Client: The target is peptidyl-tRNA hydrolase, with this sequence: MGIRSFIHRLTAPPIKEHVPAGNYKLAIVVNNALKMKKGKIAAQVGHGAVSATLASSPALLDAWFSSGQAKICLKGDSDEHLLELKKKAEQSGLPAVKIRDAGRTQIPAGSLTIVAIGPALKEDLETITGDLKLL

The starting nanobody, numbered sequentially along the chain, is: QVQLVESGGGLVQPGGSLRLSCAASGFTISKRIMTWVRQAPGKGPEWIATITIAGSTEYADSTKGRFTISRDNAKNTLYLQMTSLKPEDTALYYCARYHYALRDGGPITYRGPGTQVTVSS

The predicted pose of the binder on its target:
């Protein structure tokens, strides 16, 4: 077990990509503590969606686009809450990205505005974000 | 340390059954998407079954209806119940953590050394 199991972990080829079948969504968590007005929120949500798209493999994007490119916007309570959600998502093997504002209007530069989780199966996202309220 | 150790393989006659186990340590199996993969001699890896975080299951066409993936969260163990085994099921079977593929790099996949299943007439 020891040396052979260790060698297999280090040298085994990656599992051929198989994206599980089902309904895919992108969960976009907005930092509600920042009190952004709706135009700023819309822009930040856009940044989140673009960042998540650029981070995703072609196979994952195909699954999400075949599910209608669905997005759900949710309320997060604070910077710490958003970072906790990002950490939980990553520990579960789900994609996650964060958006920090450039500081041009309304809020301080570098403010954490968005954490986007996914694209991923709806049901798997809900294990991370299911307690959150809609924006 | 993340570790996966498969067991339960062996020699069976066609039509037989086996239950494979995959003991996980270093992480909580119920918080990850888990998969079974097999590799027959001279062939590439073949995906067999997946269980999602939420507990939904999916199977490859070649094994659907004959194989069942499950997990025991208290034992941190993944299972593959195989029935109606055929000679073409002969392969090295291993479990792995699934990770959504990212554009800039493939996921680091943890798998065990595998357990051999041989179905011989």
């Amino acid at each position: 077990m020891g040396i052979r199991s260790f060698i297999h972990r280090l040298t085994a080829p990656p599992i051929k990509e198989h994206v599980p079948a089902g309904n895919y969504k992108l969960a976009i968590v907005v930092n509600n503590a920042l009190k952004m007005k709706k135009g700023k929120i819309a822009a930040q949500v856009g940044h989140g969606a673009v960042s998540a798209t650029l981070a995703s493999s072609p196979a994952l994007l195909d699954a999400w686009f075949s599910s209608g490119q669905a997005k759900i916007c949710l309320k997060g309570d604070s910077d710490e809450h958003l970072l906790e959600l990002k950490k939980k998502a990553e520990q579960s093997g789900l994609p996650a990205v964060k958006i920090r504002d450039a500081g041009r209007t309304q809020i301080p530069a570098g403010s954490l505005t968005i954490v986007a989780i996914g694209p991923a199966l709806k049901e798997d996202l809900e294990t991370i974000t299911g307690d959150l309220k809609l924006l | 340390q993340v570790q996966l150790v498969e067991s339960g393989g062996g020699l069976v006659q066609p039509g037989g059954s086996l239950r494979l186990s995959c003991a996980a340590s270093g992480f909580t199996i119920s918080k990850r998407i888990m998969t079974w993969v097999r590799q027959a001699p001279g062939k590439g890896p073949e995906w067999i079954a997946t269980i999602t975080i939420a507990g939904s299951t999916e199977y490859a066409d070649s094994t659907k209806g004959r194989f069942t993936i499950s997990r025991d969260n208290a034992k941190n163990t993944l299972y593959l119940q195989m029935t109606s085994l055929k000679p073409e099921d002969t392969a090295l079977y291993y479990c792995a953590r699934y990770h959504y593929a990212l554009r800039d790099g493939g996921p680091i996949t943890y798998r065990g050394p595998g357990t051999q299943v041989t179905v011989s007439s």

Consultant: Every structure and outcome here is computed, not measured in an assay.

Client: Tell me if Y100E/A101S in the binder compromises binding.

Consultant: Yes, predicted binding is compromised, so the start remains the running best. In CDR3, Y100 rests against the target's Y24, L60, L94, P95 and A120, while A101 shares a backbone hydrogen bond with target S57. The variant has no reliable pose. A charged glutamate probably suits that hydrophobic patch poorly, though the two swaps aren't separated.

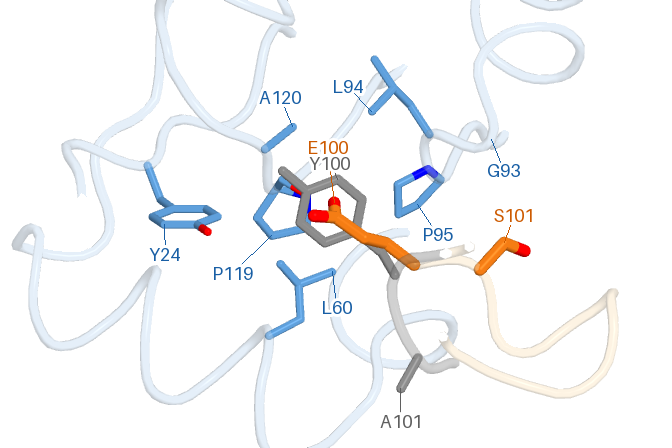
Y100E/A101S near target Y24, L60 and P95, with old side chains gray, new ones orange and target residues blue. Dashes in these pictures mark polar contacts in a single prediction; the discussion ignores those that don't recur across predictions.

Client: How does T50D/I53N look for binding?

Consultant: Poor; predicted binding deteriorates sharply. In CDR2, T50 grazes target H18 and P20, and I53 lies against target S92, D124 and T127. The swaps add a charge and replace a nonpolar side chain with an amide, and the binder can no longer be placed with confidence.

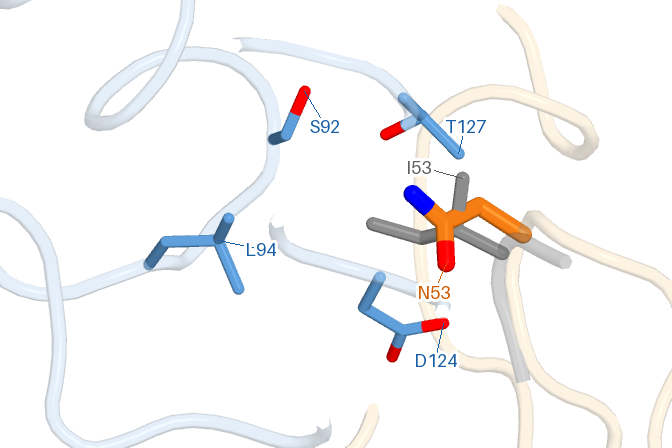
I53N laid onto the earlier pose, beside target S92, L94, D124 and T127.

Client: Choose one label for I53N alone: beneficial, detrimental, or neutral.

Consultant: Detrimental in the prediction, again with an uncertain pose. Asparagine could still make the backbone hydrogen bond to target D124, so the likely loss is isoleucine's nonpolar packing. The drop is smaller than for the pair, suggesting that T50D adds its own cost there.

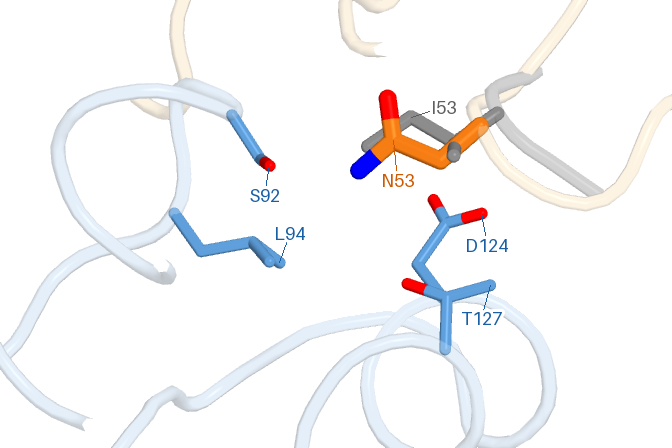
I53N among target S92, L94, D124 and T127.

Client: Does I33T/I53T/Y98R weaken the interaction between the binder and the target?

Consultant: Yes, it greatly weakens the modelled interaction. I33 in CDR1 only brushes target D124, but I53 packs there, and Y98 in CDR3 meets target P20 and hydrogen-bonds to the backbone of H18. Losing nonpolar surface in all three loops may be the trouble, but there is no dependable pose and no single swap can be blamed.

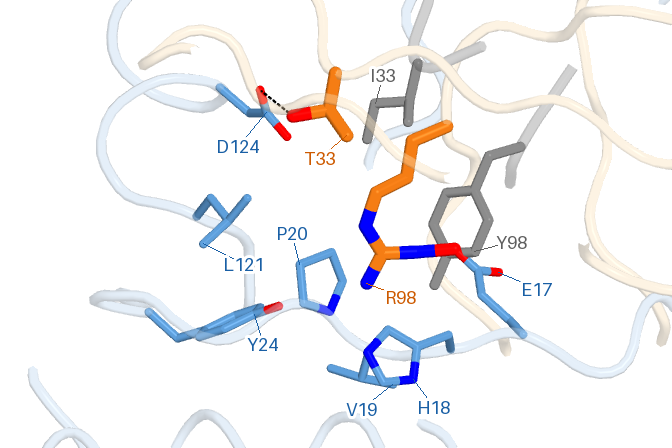
Y98R and I33T near target H18, P20 and D124.

Client: Tell me if A101P compromises binding.

Consultant: It doesn't; it greatly strengthens predicted binding and becomes the running best. Alanine touches target E17, whereas proline settles against target V19 and S57, keeping the backbone hydrogen bond to S57 and adding another. The pose shifts, bringing binder Y100 to target P20 and binder R111 to target L10, while binder E58 loses its bond to target H18. Proline restricts the backbone, so it may hold CDR3 in a shape that fits here.

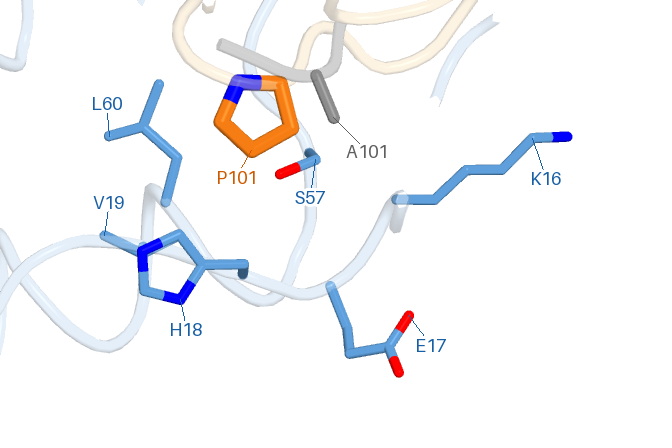
A101P beside target E17, V19, S57 and L60.

Client: How does E58Y look for binding?

Consultant: Unremarkable, with predicted binding about the same, so E58 stays. In CDR2, tyrosine keeps the contact with target P20 and the bond to A21's backbone, and also reaches target L121 and E123. Elsewhere, contacts come and go, with binder Y100 leaving target P20, so gains and losses may cancel.

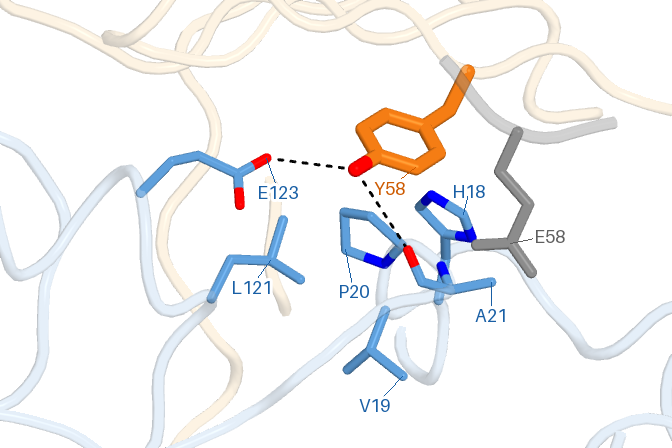
E58Y near target P20, A21, L121 and E123.

Client: Choose one label for E58M/Y100N/Y110I: beneficial, detrimental, or neutral.

Consultant: Strongly detrimental, as computed, and no trustworthy pose emerges. Binder Y110 only skims target L10 and T11, and E58 bonds to target A21. Y100 covers the hydrophobic patch and hydrogen-bonds to target G93, L121 and D124. Small, polar asparagine there is my main suspect, though it isn't isolated.

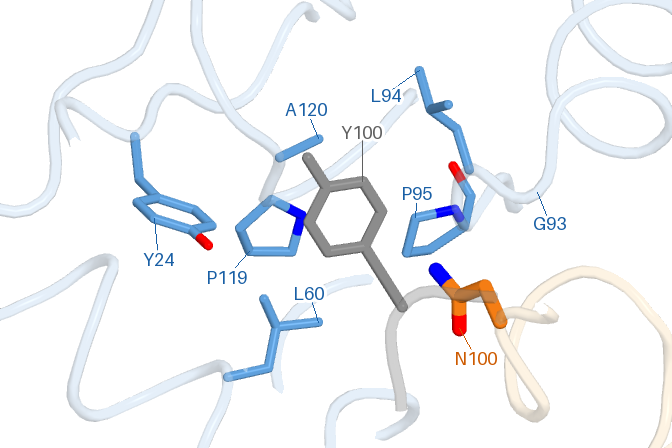
Y100N laid onto the earlier pose, among target Y24, L60, L94 and P95.

Client: Does H99N/T109D weaken the interaction?

Consultant: No, the predicted interaction tightens, and both CDR3 swaps join the running best. N99 lies against target G93 just as histidine does, and D109 gives up threonine's faint touch on target T11 and A12. The pose shifts, and binder Y100 and R111 lose target P20 and L10 respectively. The contacts don't explain the gain.

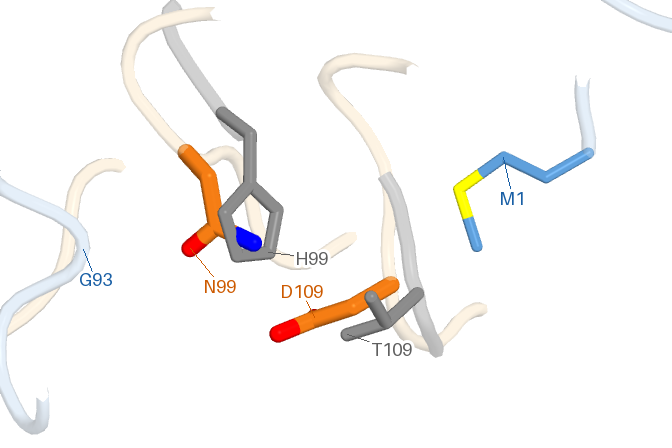
H99N/T109D with target M1 and G93, the old binder laid onto the new pose.

Client: Tell me if E58M/Y98Q/G106W compromises binding.

Consultant: No, predicted binding is intact, though no better, so the swaps aren't kept. In a shifted pose, M58 trades the bond to target A21 for contact with P20. Q98 leaves target P20 but still bonds to the backbone of H18, so an amide seems able to do part of tyrosine's job. W106, like glycine, finds no lasting contact.

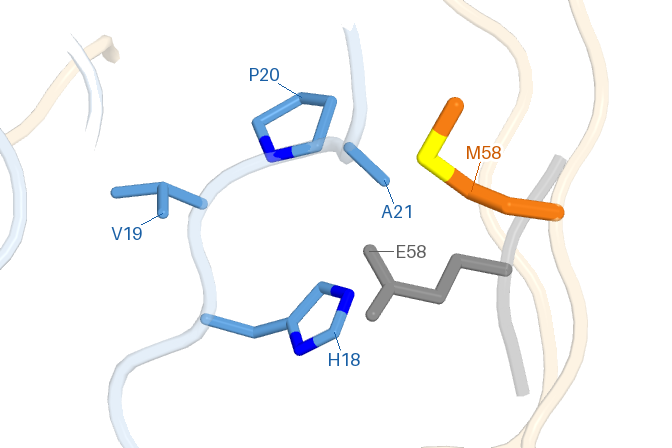
E58M beside target H18, V19, P20 and A21.

Client: How does Y100R/D109T look for binding?

Consultant: Poor; modelled binding deteriorates badly. Of tyrosine's many partners, R100 retains only target L94. The pose shifts, and binder N99 and P101 lose their packing against target G93 and S57. T109 merely grazes target I15. A charge in the hydrophobic patch is the likelier cause, although undoing T109D may contribute.

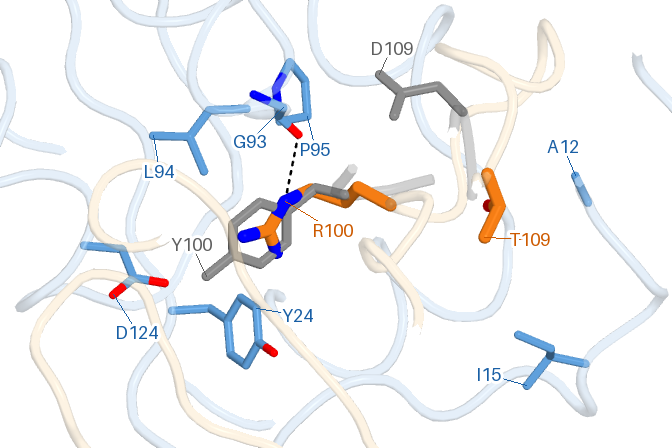
Y100R/D109T with target I15, Y24, L94 and P95.

Client: Choose one label for Y100M/P101A/G106N: beneficial, detrimental, or neutral.

Consultant: Beneficial, by prediction, and this variant becomes the running best. The pose shifts, with M100 against target V19, P20 and P95, still bonded backbone to backbone with G93. A101 touches target P95 in place of proline's contacts around S57. N106 gives an idle position a backbone hydrogen bond to target R9 and contact with P14. Flexible, nonpolar methionine may allow a different fit that no longer needs proline, but the credit belongs to the three swaps together.

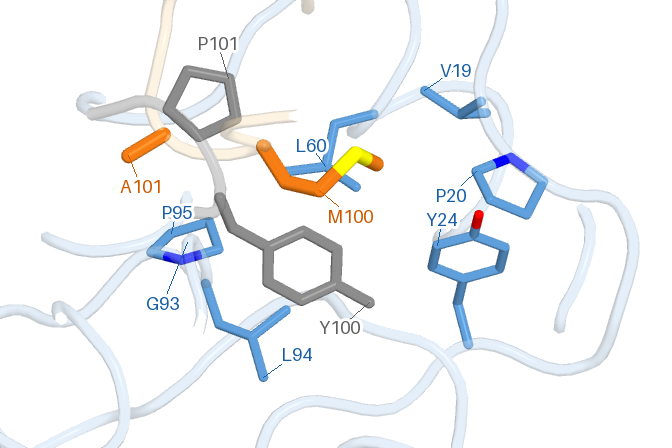
Y100M and P101A near target V19, P20, G93 and P95.

Client: Does R32M/Y98G weaken the interaction?

Consultant: Yes, it weakens the computed interaction. In CDR1, M32 still touches target S92 but lacks arginine's hydrogen bond to the backbone of Q91. G98 loses tyrosine's bond to target H18 and may also loosen the loop. Either loss could account for the drop.

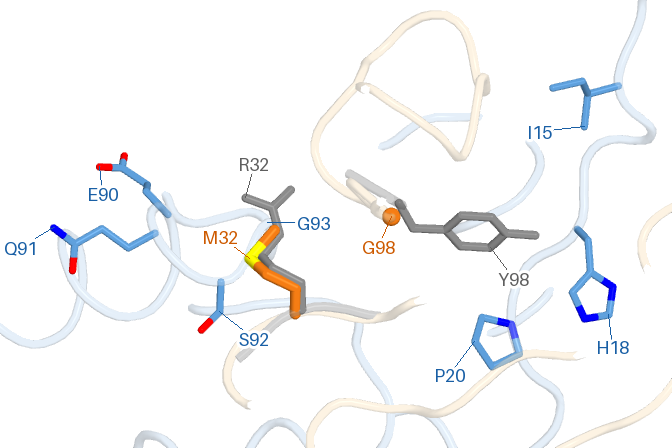
R32M/Y98G with target H18, P20, Q91 and S92.

Client: Tell me if D104Q compromises binding.

Consultant: No, binding is expected to stay about the same, and D104 is retained. Glutamine gives up a salt bridge between CDR3 and target R9, and only brushes target S57. Meanwhile, binder Y98 gains packing against target H18 and P20. The salt bridge may be worth little, or that rearrangement may offset its loss.

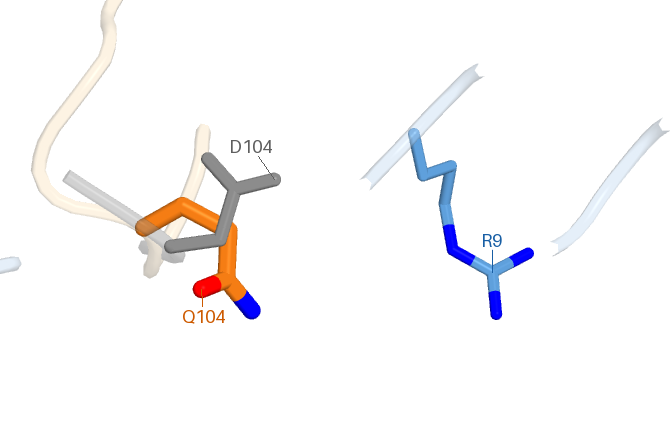
D104Q with target R9.

Client: How does T52Y/L102D/G105K look for binding?

Consultant: Poor; predicted binding falls steeply, leaving no credible pose. T52 in CDR2 sits against target P20 and L121, where tyrosine may be too bulky. In CDR3, L102 lightly touches target R9 and S57, and G105 skims target I15, K16 and E17. New charges at those positions could also matter, so the cause is unresolved.

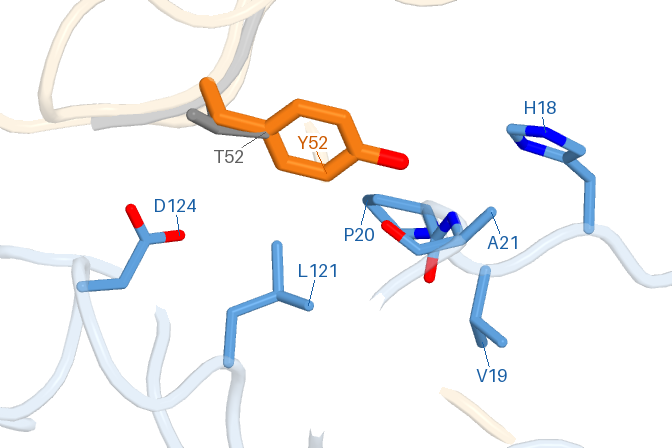
T52Y laid onto the earlier pose, near target P20, L121 and D124.

Client: Choose one label for R32V/A101Y: beneficial, detrimental, or neutral.

Consultant: Detrimental, with a large predicted loss. V32 keeps target S92 but drops the bond to Q91, and Y101 touches target P95 as alanine does. Both variants that remove R32 fare worse, hinting that its bond matters, though neither isolates it. Tyrosine's bulk may also strain CDR3, but these modest contact changes don't explain so big a fall.

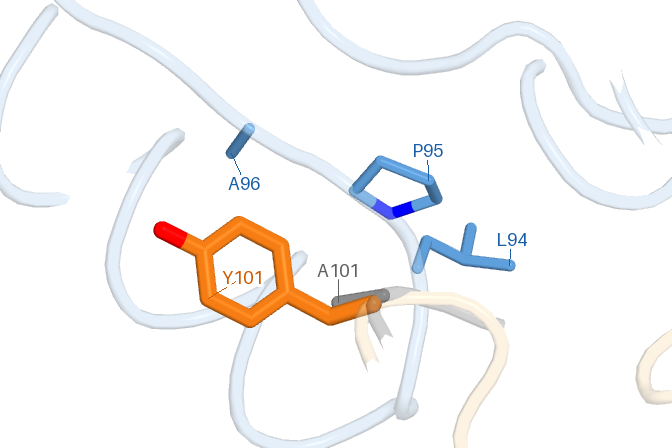
A101Y beside target L94, P95 and A96.

Client: Does K31N/M100L/R103I weaken the interaction?

Consultant: No, the modelled interaction is essentially unaffected, and the running best stands. N31 in CDR1 keeps the bond to target S92, which uses the binder's backbone. L100 holds target P95 and G93 while exchanging V19 and P20 for L60. In CDR3, I103 loses arginine's bonds to the backbone of target L54 and A55 but rests against S56 and S57.

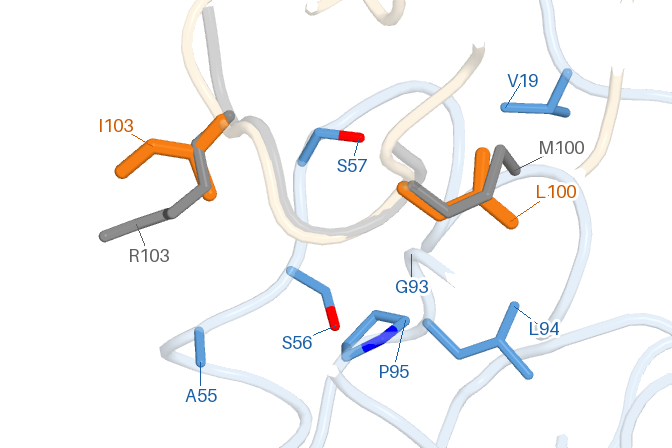
M100L and R103I near target V19, S56, S57 and P95.

Client: Tell me if T28I/M100L compromises binding.

Consultant: No, predicted binding holds level, and neither swap is carried forward. Position 28 in CDR1 has no stable target contact with either residue. L100 again meets target L60 and P95 and keeps the backbone bond with G93, suggesting that leucine is a workable nonpolar substitute for methionine.

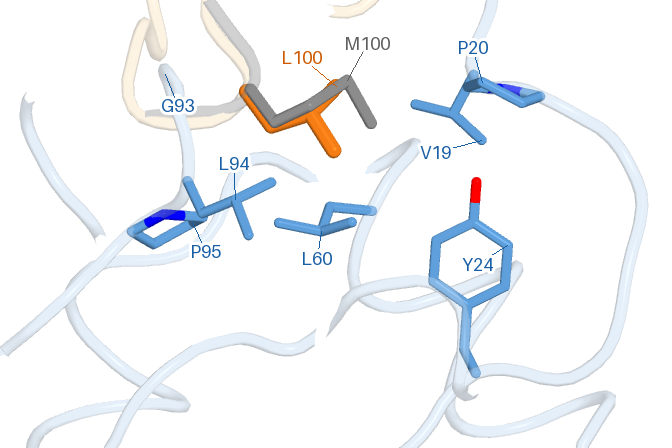
M100L among target V19, P20, L60 and P95.

Client: How does R103P look for binding?

Consultant: Unremarkable, with computed binding about unchanged, so R103 stays. Proline loses the hydrogen bonds to target L54 and A55 and makes only glancing contact with S57 and P58. As a lone swap, it suggests that arginine's contacts here add little, however convincing they look.

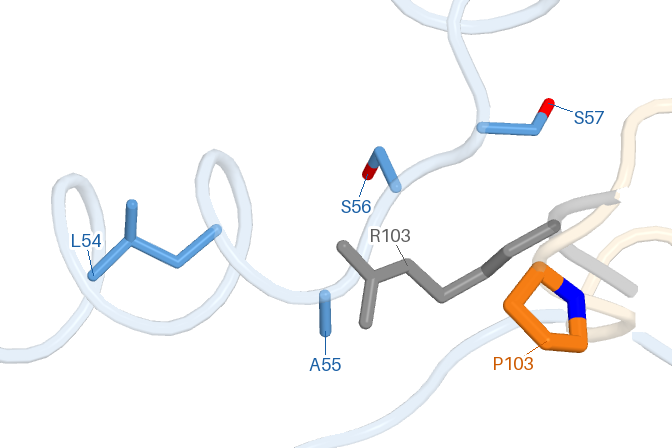
R103P beside target L54, A55, S56 and S57.

Client: Which design comes out best overall?

Consultant: The one carrying H99N/Y100M/G106N/T109D, with position 101 back to alanine. Its predicted binding is far better than the start's, and its interface is modelled with confidence.

Its sequence is: QVQLVESGGGLVQPGGSLRLSCAASGFTISKRIMTWVRQAPGKGPEWIATITIAGSTEYADSTKGRFTISRDNAKNTLYLQMTSLKPEDTALYYCARYNMALRDGNPIDYRGPGTQVTVSS

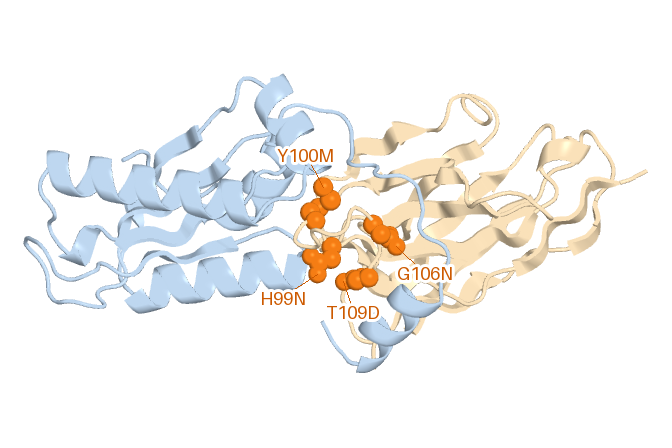
The whole final complex, with the target pale blue, the binder pale orange and side chains that differ from the start as orange spheres.

Client: What does this target want from a binder?

Consultant: The predictions favor a hydrophobic side chain at binder position 100, against the patch around target P95, with a backbone bond to target G93. Methionine and leucine serve about equally, and tyrosine fits the earlier poses. At binder 101 they favor something compact: proline alongside Y100, or alanine alongside M100. In CDR2 they favor nonpolar I53 against target L94, D124 and T127, and perhaps a small residue at 52.

Around that core, the predictions lean toward hydrogen-bonding side chains at binder 32 and 98, facing target Q91 and H18. Binder N99, N106 and D109 belong to improved variants, though none is tested alone. Binder positions 28, 31, 58, 103 and 104 show room for change.

The clearest swap to avoid is I53N, which lowers predicted binding by itself. On the weaker evidence of combined swaps, the predictions also disfavor glutamate, arginine or asparagine at binder 100, aspartate at 50, arginine or glycine at 98, tyrosine at 52 or 101, and the loss of R32.